# Reading the interface of a minibinder against a Nocardia archease-domain protein

The starting design is a 65-residue minibinder that lays two helices against its target, an archease domain-containing protein from Nocardia.

Target sequence: MGRVSPAHPARAGRNPWEVMAVKPAGHSSSTREAEIELEAWAPTCEGCLCEAVDALVDCFVTPPRPAASEAIEWTHISNDPEDLLGYLLDWVVYHRRVFGRIPVTTSIERSNGWDIRFETADLNGGENALESVYVRTIGLRSEPGGWHCDVSLDRSVESDELACTPAPEAIPRIQHVISSAPAQLG

Starting binder: SEEERERERARRIVEAILRRARRKKRKLEEMKERGEVGDEEDYERQIQFWESYISDYENILEELS

Co-folded model of the target and the binder:
């Protein structure tokens, strides 16, 4: 009995190094005249991507977020989650500005690729932003304590354009963009 | 007209998206040219990803013209 792997009991459920390595999910943003900077972090890659989308949405929406009215799902075949994040952020940038729709809840699961679900809503009627936003840089990394990302966006707050914008006509929506998986209700 | 302004705004956004996507694809192609791609199948998946990405927004840009 002398060679027992000694007491490394999981009595508290966690070793001290595991506690120090875990960081609750979150995000933050900093807005300046011509630039927005976002951060997001989570214990998992999928969680970090979701937090990053939420950080961008928070730039357009004052809480509480509107209730979801539609959902779309698709599969994204990519080995690089940073590239997936770029696709998701570009989706938000385009659909928010052009259709006034945003994802109020984002779910991402790893499978053969990435299974993505956006639960979407119209922005509230009083949130007529003249602001156009464009993704400039994305960094995504795995660190001790989880995943972290930084996003820089260019910001154009245009005052020369009329605030009243009719419903878009004949402007195409992104559907079935990357994989052949069909979108649920577009 | 209002419709023309909306289409112009949509075009500017799509063009910005395309500039970034094309730059990302070009960087990947340059890695291949330098012999820095280790997994050829993975490279082909990444290229297909960017080609689909770019094609979707090019189609939108065409419809906005």
């Amino acid at each position: 009995m002398g060679r027992v792997s000694p007491a490394h009991p999981a009595r508290a459920g966690r070793n001290p190094w595991e506690v120090m390595a875990v960081k609750p999910a979150g995000h933050s943003s900093s807005t300046r005249e011509a630039e927005i900077e976002l951060e997001a972090w989570a214990p998992t890659c999928e969680g970090c991507l979701c937090e990053a989308v939420d950080a961008l949405v928070d730039c357009f929406v004052t809480p509480p977020r509107p209730a979801a009215s539609e959902a779309i799902e698709w599969t994204h075949i990519s080995n690089d989650p940073e590239d997936l994040l770029g696709y998701l952020l570009d989706w938000v940038v385009y659909h928010r500005r052009v259709f006034g729709r945003i994802p109020v809840t984002t779910s991402i699961e790893r499978s053969n690729g990435w299974d993505i679900r956006f639960e979407t809503a119209d922005l509230n009627g009083g949130e007529n932003a003249l602001e156009s936003v464009y993704v400039r840089t994305i960094g995504l990394r795995s660190e001790p304590g989880g995943w972290h990302c930084d996003v820089s966006l260019d910001r154009s707050v245009e005052s020369d354009e009329l605030a009243c914008t009719p419903a878009p006509e004949a402007i195409p929506r992104i559907q079935h963009v990357i994989s052949s998986a069909p979108a649920q209700l577009g | 007209s209002e419709e023309e302004r909306e289409r112009e705004r949509a075009r500017r956004i799509v063009e910005a998206i395309l500039r970034r996507a094309r730059r990302k694809k070009r960087k990947l192609e340059e890695m291949k040219e330098r012999g820095e791609v280790g997994d050829e199948e993975d490279y082909e998946r990444q290229i297909q990803f960017w080609e689909s990405y770019i094609s979707d927004y090019e189609n939108i840009l065409e419809e906005l013209s």

On binder helix 1, Ile13 and Val14 rest against target Tyr94, Ile17 and Arg20 meet target Asp90, and Lys24 pairs with target Glu82 and Asp83. Helix 2 brings Phe49, Trp50 and Tyr53 to the same target helix, while its far end covers target Pro172 and Ile174.

Every gain, loss or lack of change described here is a computational estimate, as is every structure; nothing is measured. Each trial mutates the parent, the best design so far.

## Trial 1: p.Tyr53Gln

Binder Tyr53 lies against target Gly86 and Tyr87, hydrogen bonding to their backbone and to target Asp90. Glutamine is predicted to destabilize the complex greatly. It retains only the packing against Tyr87, the binder shifts, and binder Phe49 leaves target Ser78 and Asp83. In this parent, the ring may help hold helix 2 in place.

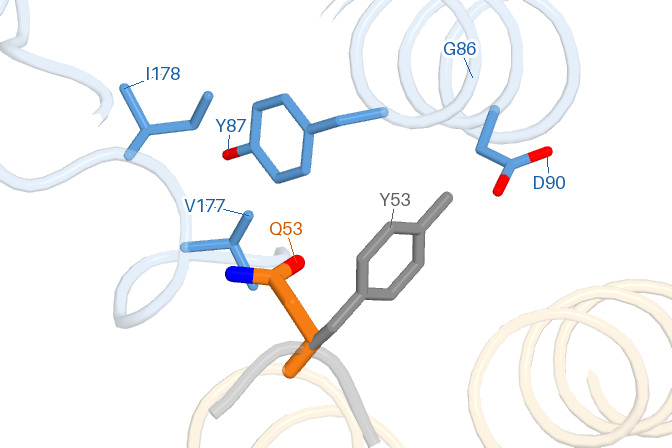
Binder p.Tyr53Gln, with the old side chain gray, the new one orange, and target residues including Gly86, Tyr87 and Asp90 blue. Here and below, any dashes link polar atoms that lie close in one sampled model; the discussion ignores those that don't recur across predictions.

## Trial 2: p.Glu2Gly

Binder Glu2, at the start of helix 1, touches target Pro166. With glycine, computed binding goes down sharply. Gly2 has no lasting contact, and binder Tyr53 loses its hydrogen bonds to the target backbone. Glycine's flexibility may fray the helix end.

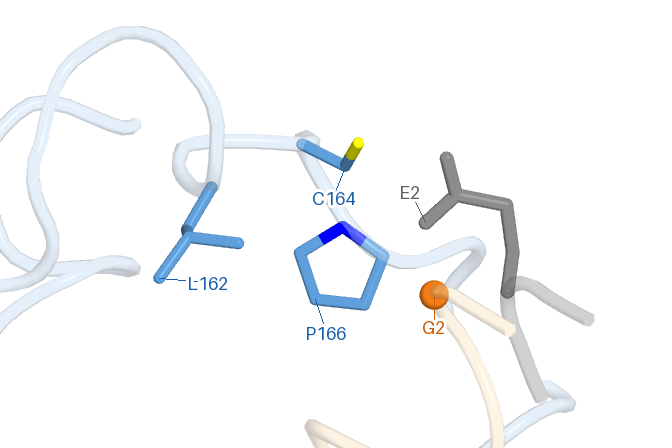
Binder p.Glu2Gly near target Leu162, Cys164 and Pro166.

## Trial 3: p.Glu2Arg and p.Gln46Ile

Binder Glu2 leans on target Pro166, while Gln46 on helix 2 grazes target Asp83. The pair of mutations is computed to be unfavorable. Both new side chains only brush the target, so weaker packing at position 2 may contribute, though neither mutation is isolated.

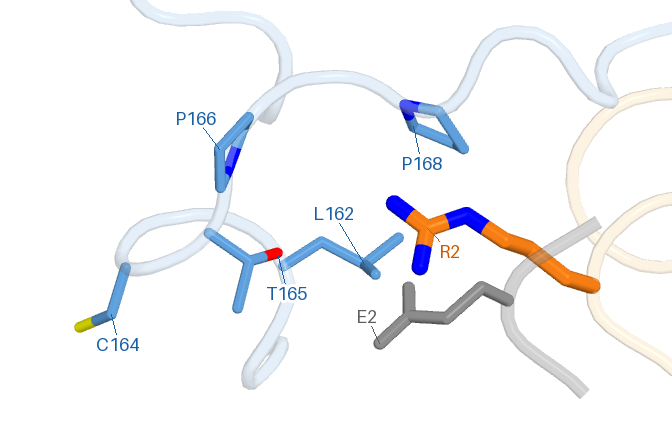
Binder p.Glu2Arg near target Thr165, Pro166 and Pro168.

## Trial 4: p.Glu8Arg

Binder Glu8, on helix 1, has no persistent target contact. Reversing its charge leaves computed binding essentially unchanged, and the parent stays. Arg8 also finds no partner, which probably explains the tolerance.

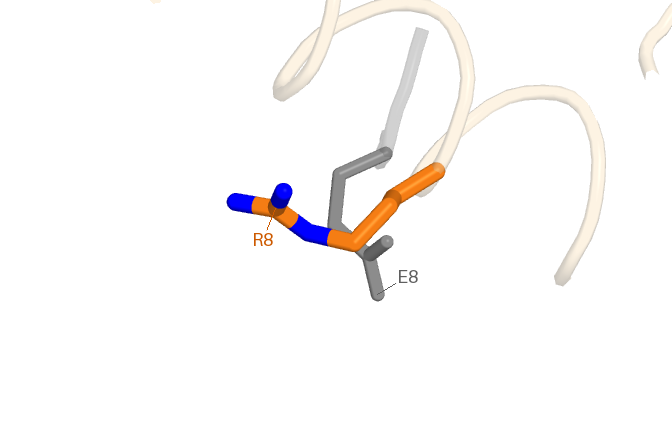
Binder p.Glu8Arg, with no target residue close enough to draw.

## Trial 5: p.Arg5Lys

Binder Arg5 likewise has no steady hold on the target. Lysine is predicted to be neutral and is not adopted. It keeps the charge and remains unengaged. As in trial 4, binder Glu6 loses its hydrogen bond to target Thr165, suggesting that this bond matters little.

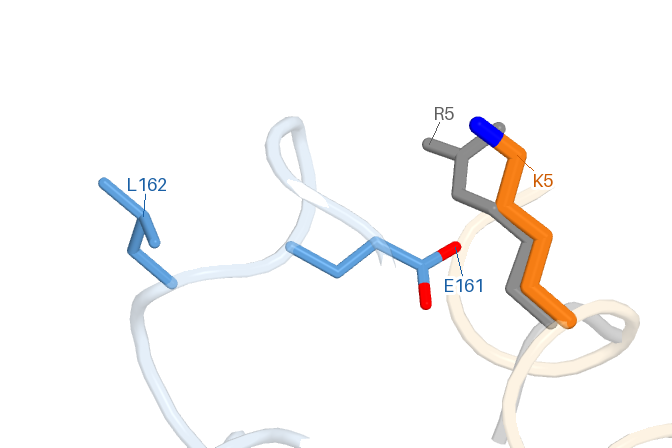
Binder p.Arg5Lys near target Glu161 and Leu162.

## Trial 6: p.Asp56Gln and p.Tyr57Phe

On helix 2, Asp56 rests on target Val177 and Tyr57 on target Ile174. Together the mutations are predicted to diminish binding. Phe57 keeps its contact, but Gln56 scarcely reaches Val177. The cost could lie in looser packing, the lost charge or the missing hydroxyl.

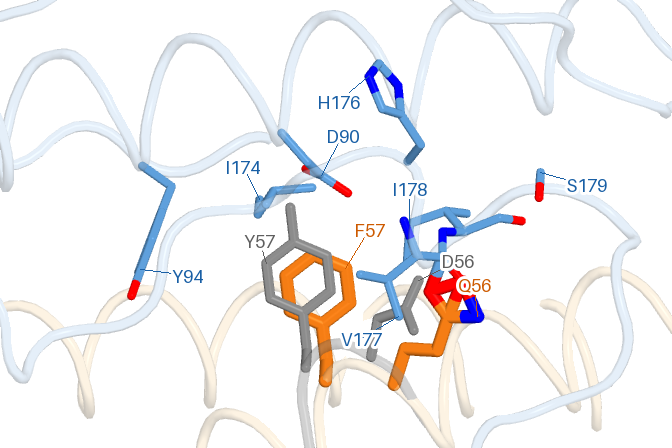
Binder p.Asp56Gln and p.Tyr57Phe near target Ile174, Val177 and Ile178.

## Trial 7: p.Glu6Met and p.Ile13Phe

Binder Glu6 hydrogen bonds to target Thr165, and binder Ile13 nestles among target Tyr94, Arg97 and Tyr134. The combination is computed to be highly unfavorable. Both replacements touch more of the target, yet binder Arg20 and Trp50 lose hydrogen bonds. The added bulk may disturb the fit further along.

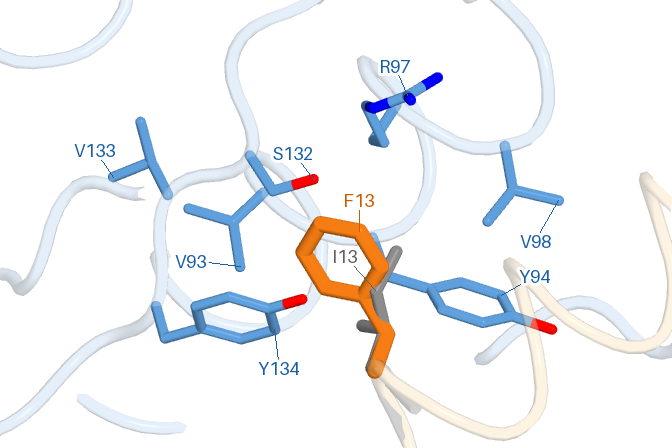
Binder p.Ile13Phe among target Val93, Tyr94, Arg97 and Tyr134.

## Trial 8: p.Glu2Gln and p.Phe49Tyr

Binder Glu2 contacts target Pro166, and binder Phe49 sits against target His76, Ser78 and Asp83. These mutations are predicted to stabilize the complex, and both enter the parent. Gln2 now touches target Thr165. Tyr49 preserves the ring's contacts, reaches target Ile178 and hydrogen bonds to His76. Adding a hydroxyl to an already seated ring plausibly helps, although Gln2 may share the credit. Elsewhere, binder Trp50 and Tyr53 give up hydrogen bonds to target Asp83 and Gly86, respectively.

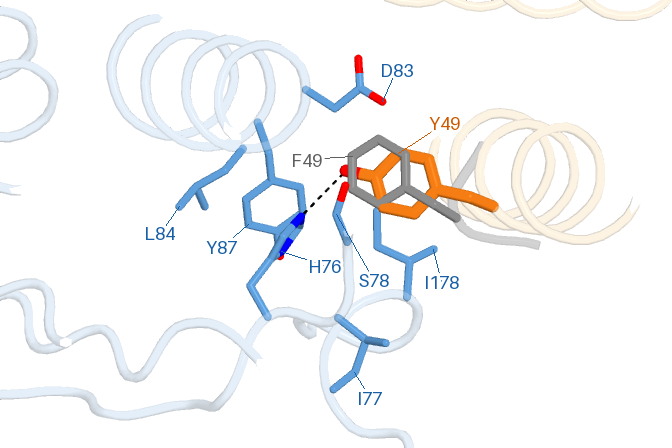
Binder p.Phe49Tyr near target His76, Ser78, Asp83 and Ile178.

## Trial 9: p.Tyr49His

Binder Tyr49 now combines broad packing with a hydrogen bond to target His76. Computed binding goes down steeply with histidine. His49 only skims target His76 and Ile77, so the smaller ring probably cannot span the site.

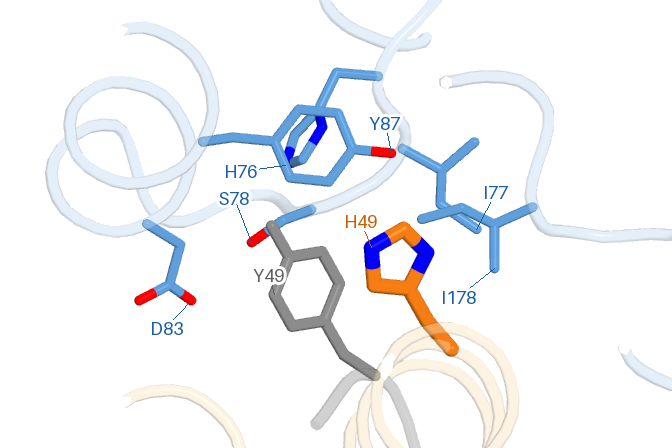
Binder p.Tyr49His near target His76, Ile77 and Ser78.

## Trial 10: p.Val14Tyr

Binder Val14, midway along helix 1, presses on target Tyr94. Tyrosine here is predicted to diminish binding severely. It hydrogen bonds to Tyr94 and the backbone of target Pro172, but the binder moves, and its Tyr49 no longer lies against target His76, Ser78 and Asp83. Making room for the ring appears to cost more than the new bonds repay.

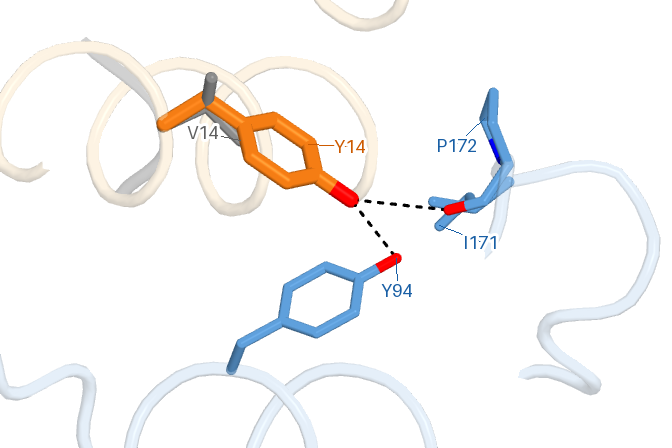
Binder p.Val14Tyr near target Tyr94, Ile171 and Pro172.

## Trial 11: p.Tyr49Glu and p.Tyr53Asn

Binder Tyr49 hydrogen bonds to target His76, and binder Tyr53 to target Tyr87 and Asp90. Replacing both is predicted to destabilize the complex strongly. Glu49 just grazes target Ser78, and Asn53 holds nothing steadily. Lost ring packing is a likely cause, perhaps compounded by placing an acid near target Asp83.

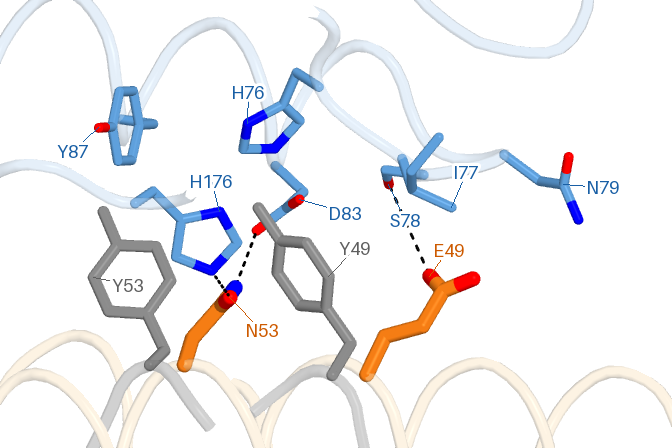
Binder p.Tyr49Glu and p.Tyr53Asn near target His76, Ser78, Asp83 and Tyr87.

## Trial 12: p.Arg9Trp and p.Arg20Lys

Binder Arg9 pairs with target Glu158 beside the like-charged target Arg97. Binder Arg20 forms a salt bridge with target Asp90 and a hydrogen bond to the backbone of target Gly86. The double mutation is computed to be very unfavorable. The binder cannot be placed reliably, so no contacts explain the result. Lysine may fail to reproduce arginine's hydrogen bonding, but the tryptophan could equally be responsible.

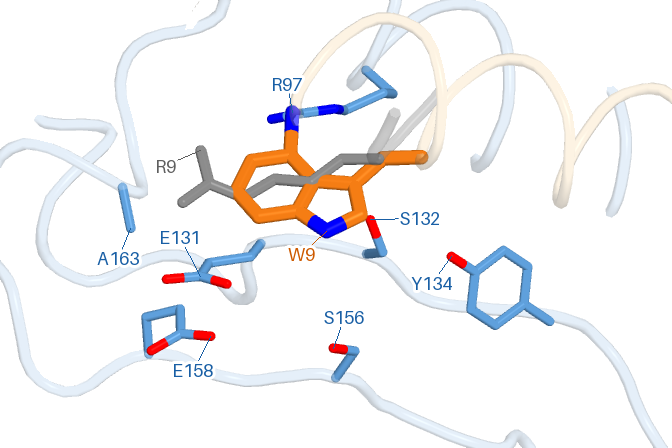
Binder p.Arg9Trp near target Arg97, Tyr134 and Glu158.

## Trial 13: p.Asp56Trp

In this parent, binder Asp56 only brushes target Val177 and Ile178. Tryptophan makes little difference to computed binding and is not kept. It settles against target Ile174, suggesting that this spot has room for bulk without rewarding it.

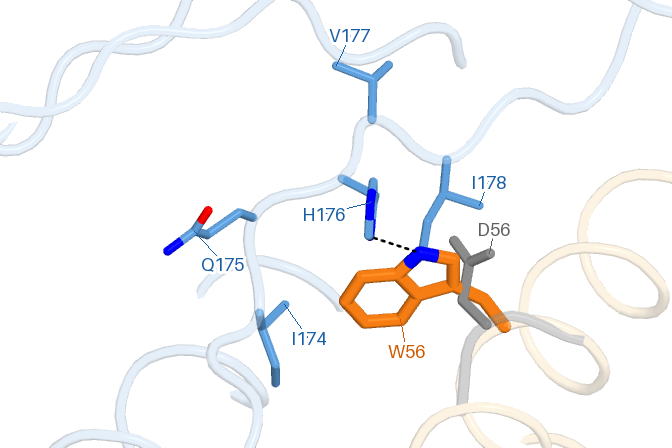
Binder p.Asp56Trp near target Ile174, Val177 and Ile178.

## Trial 14: p.Glu6Ile and p.Ile17Met

Binder Glu6 lightly touches target Thr165, and binder Ile17 abuts target Asp90. Computed binding goes down. Ile6 gains target Ala167, Pro168 and Ile171, and Met17 adds target Ile174, but binder Lys24 loses its salt bridge to target Glu82. The extra nonpolar contact may come at the expense of fit elsewhere.

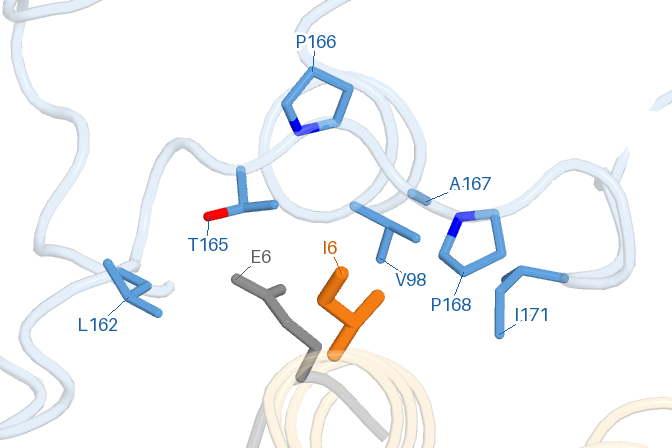
Binder p.Glu6Ile near target Ala167, Pro168 and Ile171.

## Trial 15: p.Glu6Trp and p.Arg20Ala

Binder Glu6 skims target Thr165, whereas binder Arg20 engages target Gly86, Asp90 and Val135. These mutations are predicted to diminish binding greatly, and no dependable arrangement emerges. Alanine cannot supply the salt bridge, a plausible cause, though Trp6 may also interfere.

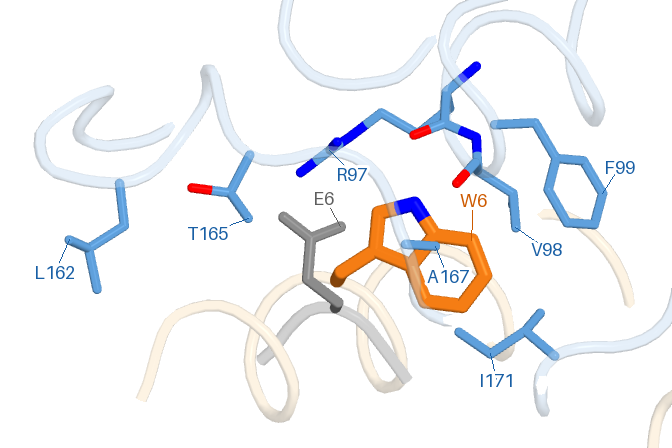
Binder p.Glu6Trp, overlaid on the parent's pose, near target Val98, Phe99 and Thr165.

## Trial 16: p.Glu6Trp and p.Ile17Lys

Binder Glu6, beside target Thr165, now changes along with Ile17, which lies against target Asp90. The result is computed to be strongly unfavorable, again with the binder's position uncertain. Lysine may be costly to bury even beside an acid, but Trp6, shared with trial 15, could account for both outcomes.

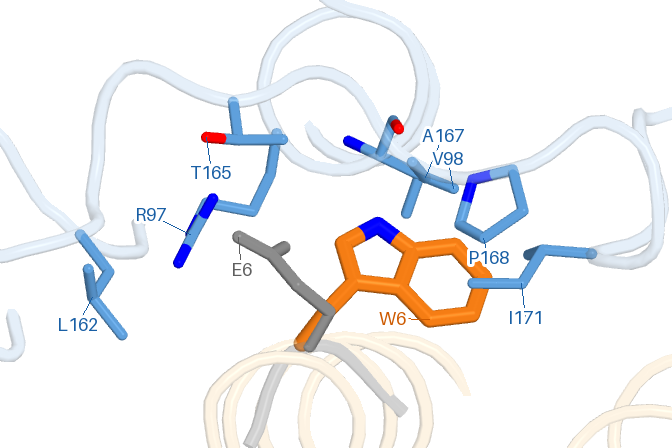
Binder p.Glu6Trp, overlaid on the parent's pose, near target Thr165, Ala167 and Pro168.

## Trial 17: p.Tyr53Gln

In the current parent, binder Tyr53 rests on target Tyr87 and Ile178 and hydrogen bonds to target Asp90 and the Tyr87 backbone. Glutamine is predicted to boost binding, and the mutation is kept. Gln53 hardly touches Tyr87 and Ile178, so the contacts do not explain the gain. The contrast with trial 1 points to the background: perhaps binder Tyr49 secures helix 2 well enough to make this ring dispensable.

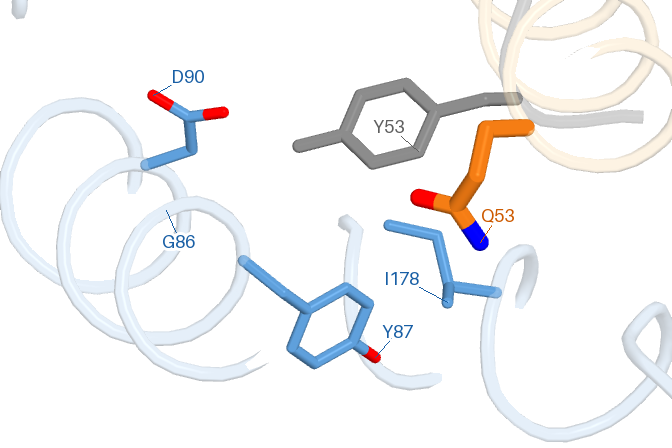
Binder p.Tyr53Gln near target Gly86, Tyr87, Asp90 and Ile178.

## The resulting design

The best design overall carries p.Glu2Gln, p.Phe49Tyr and p.Tyr53Gln. Its computed binding goes up relative to the start, and its interface is predicted with confidence.

Final binder: SQEERERERARRIVEAILRRARRKKRKLEEMKERGEVGDEEDYERQIQYWESQISDYENILEELS

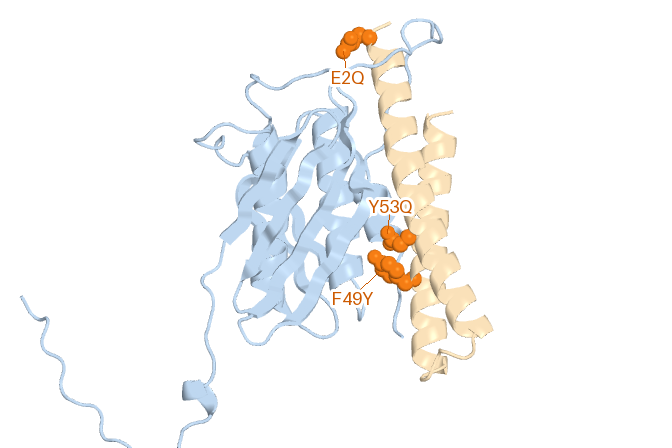
The whole final complex, with the target pale blue, the binder pale orange and side chains that differ from the start as orange spheres.

## What this target wants

On binder helix 1, the predictions favor compact nonpolar side chains at positions 13, 14 and 17, facing target Tyr94, Tyr134 and Asp90. They also favor retaining Arg20 and Lys24 opposite target Asp90, Glu82 and Asp83. Of these binder positions, only 14 is tested alone, and the case for Lys24 rests on its contacts.

On helix 2, they favor tyrosine at position 49, reaching target His76, while binder Tyr57, Ile60 and Leu64 cover the nonpolar patch of target Pro172, Ile174 and Ile178. Glutamine at binder position 53 is favored only with Gln2 and Tyr49 present. Binder positions 5, 8 and 56 tolerate the single mutations tried.

The predictions argue against glycine at binder position 2, a large ring at 14, a smaller polar residue at 49, and added bulk that wins local contacts while unsettling the rest of the interface.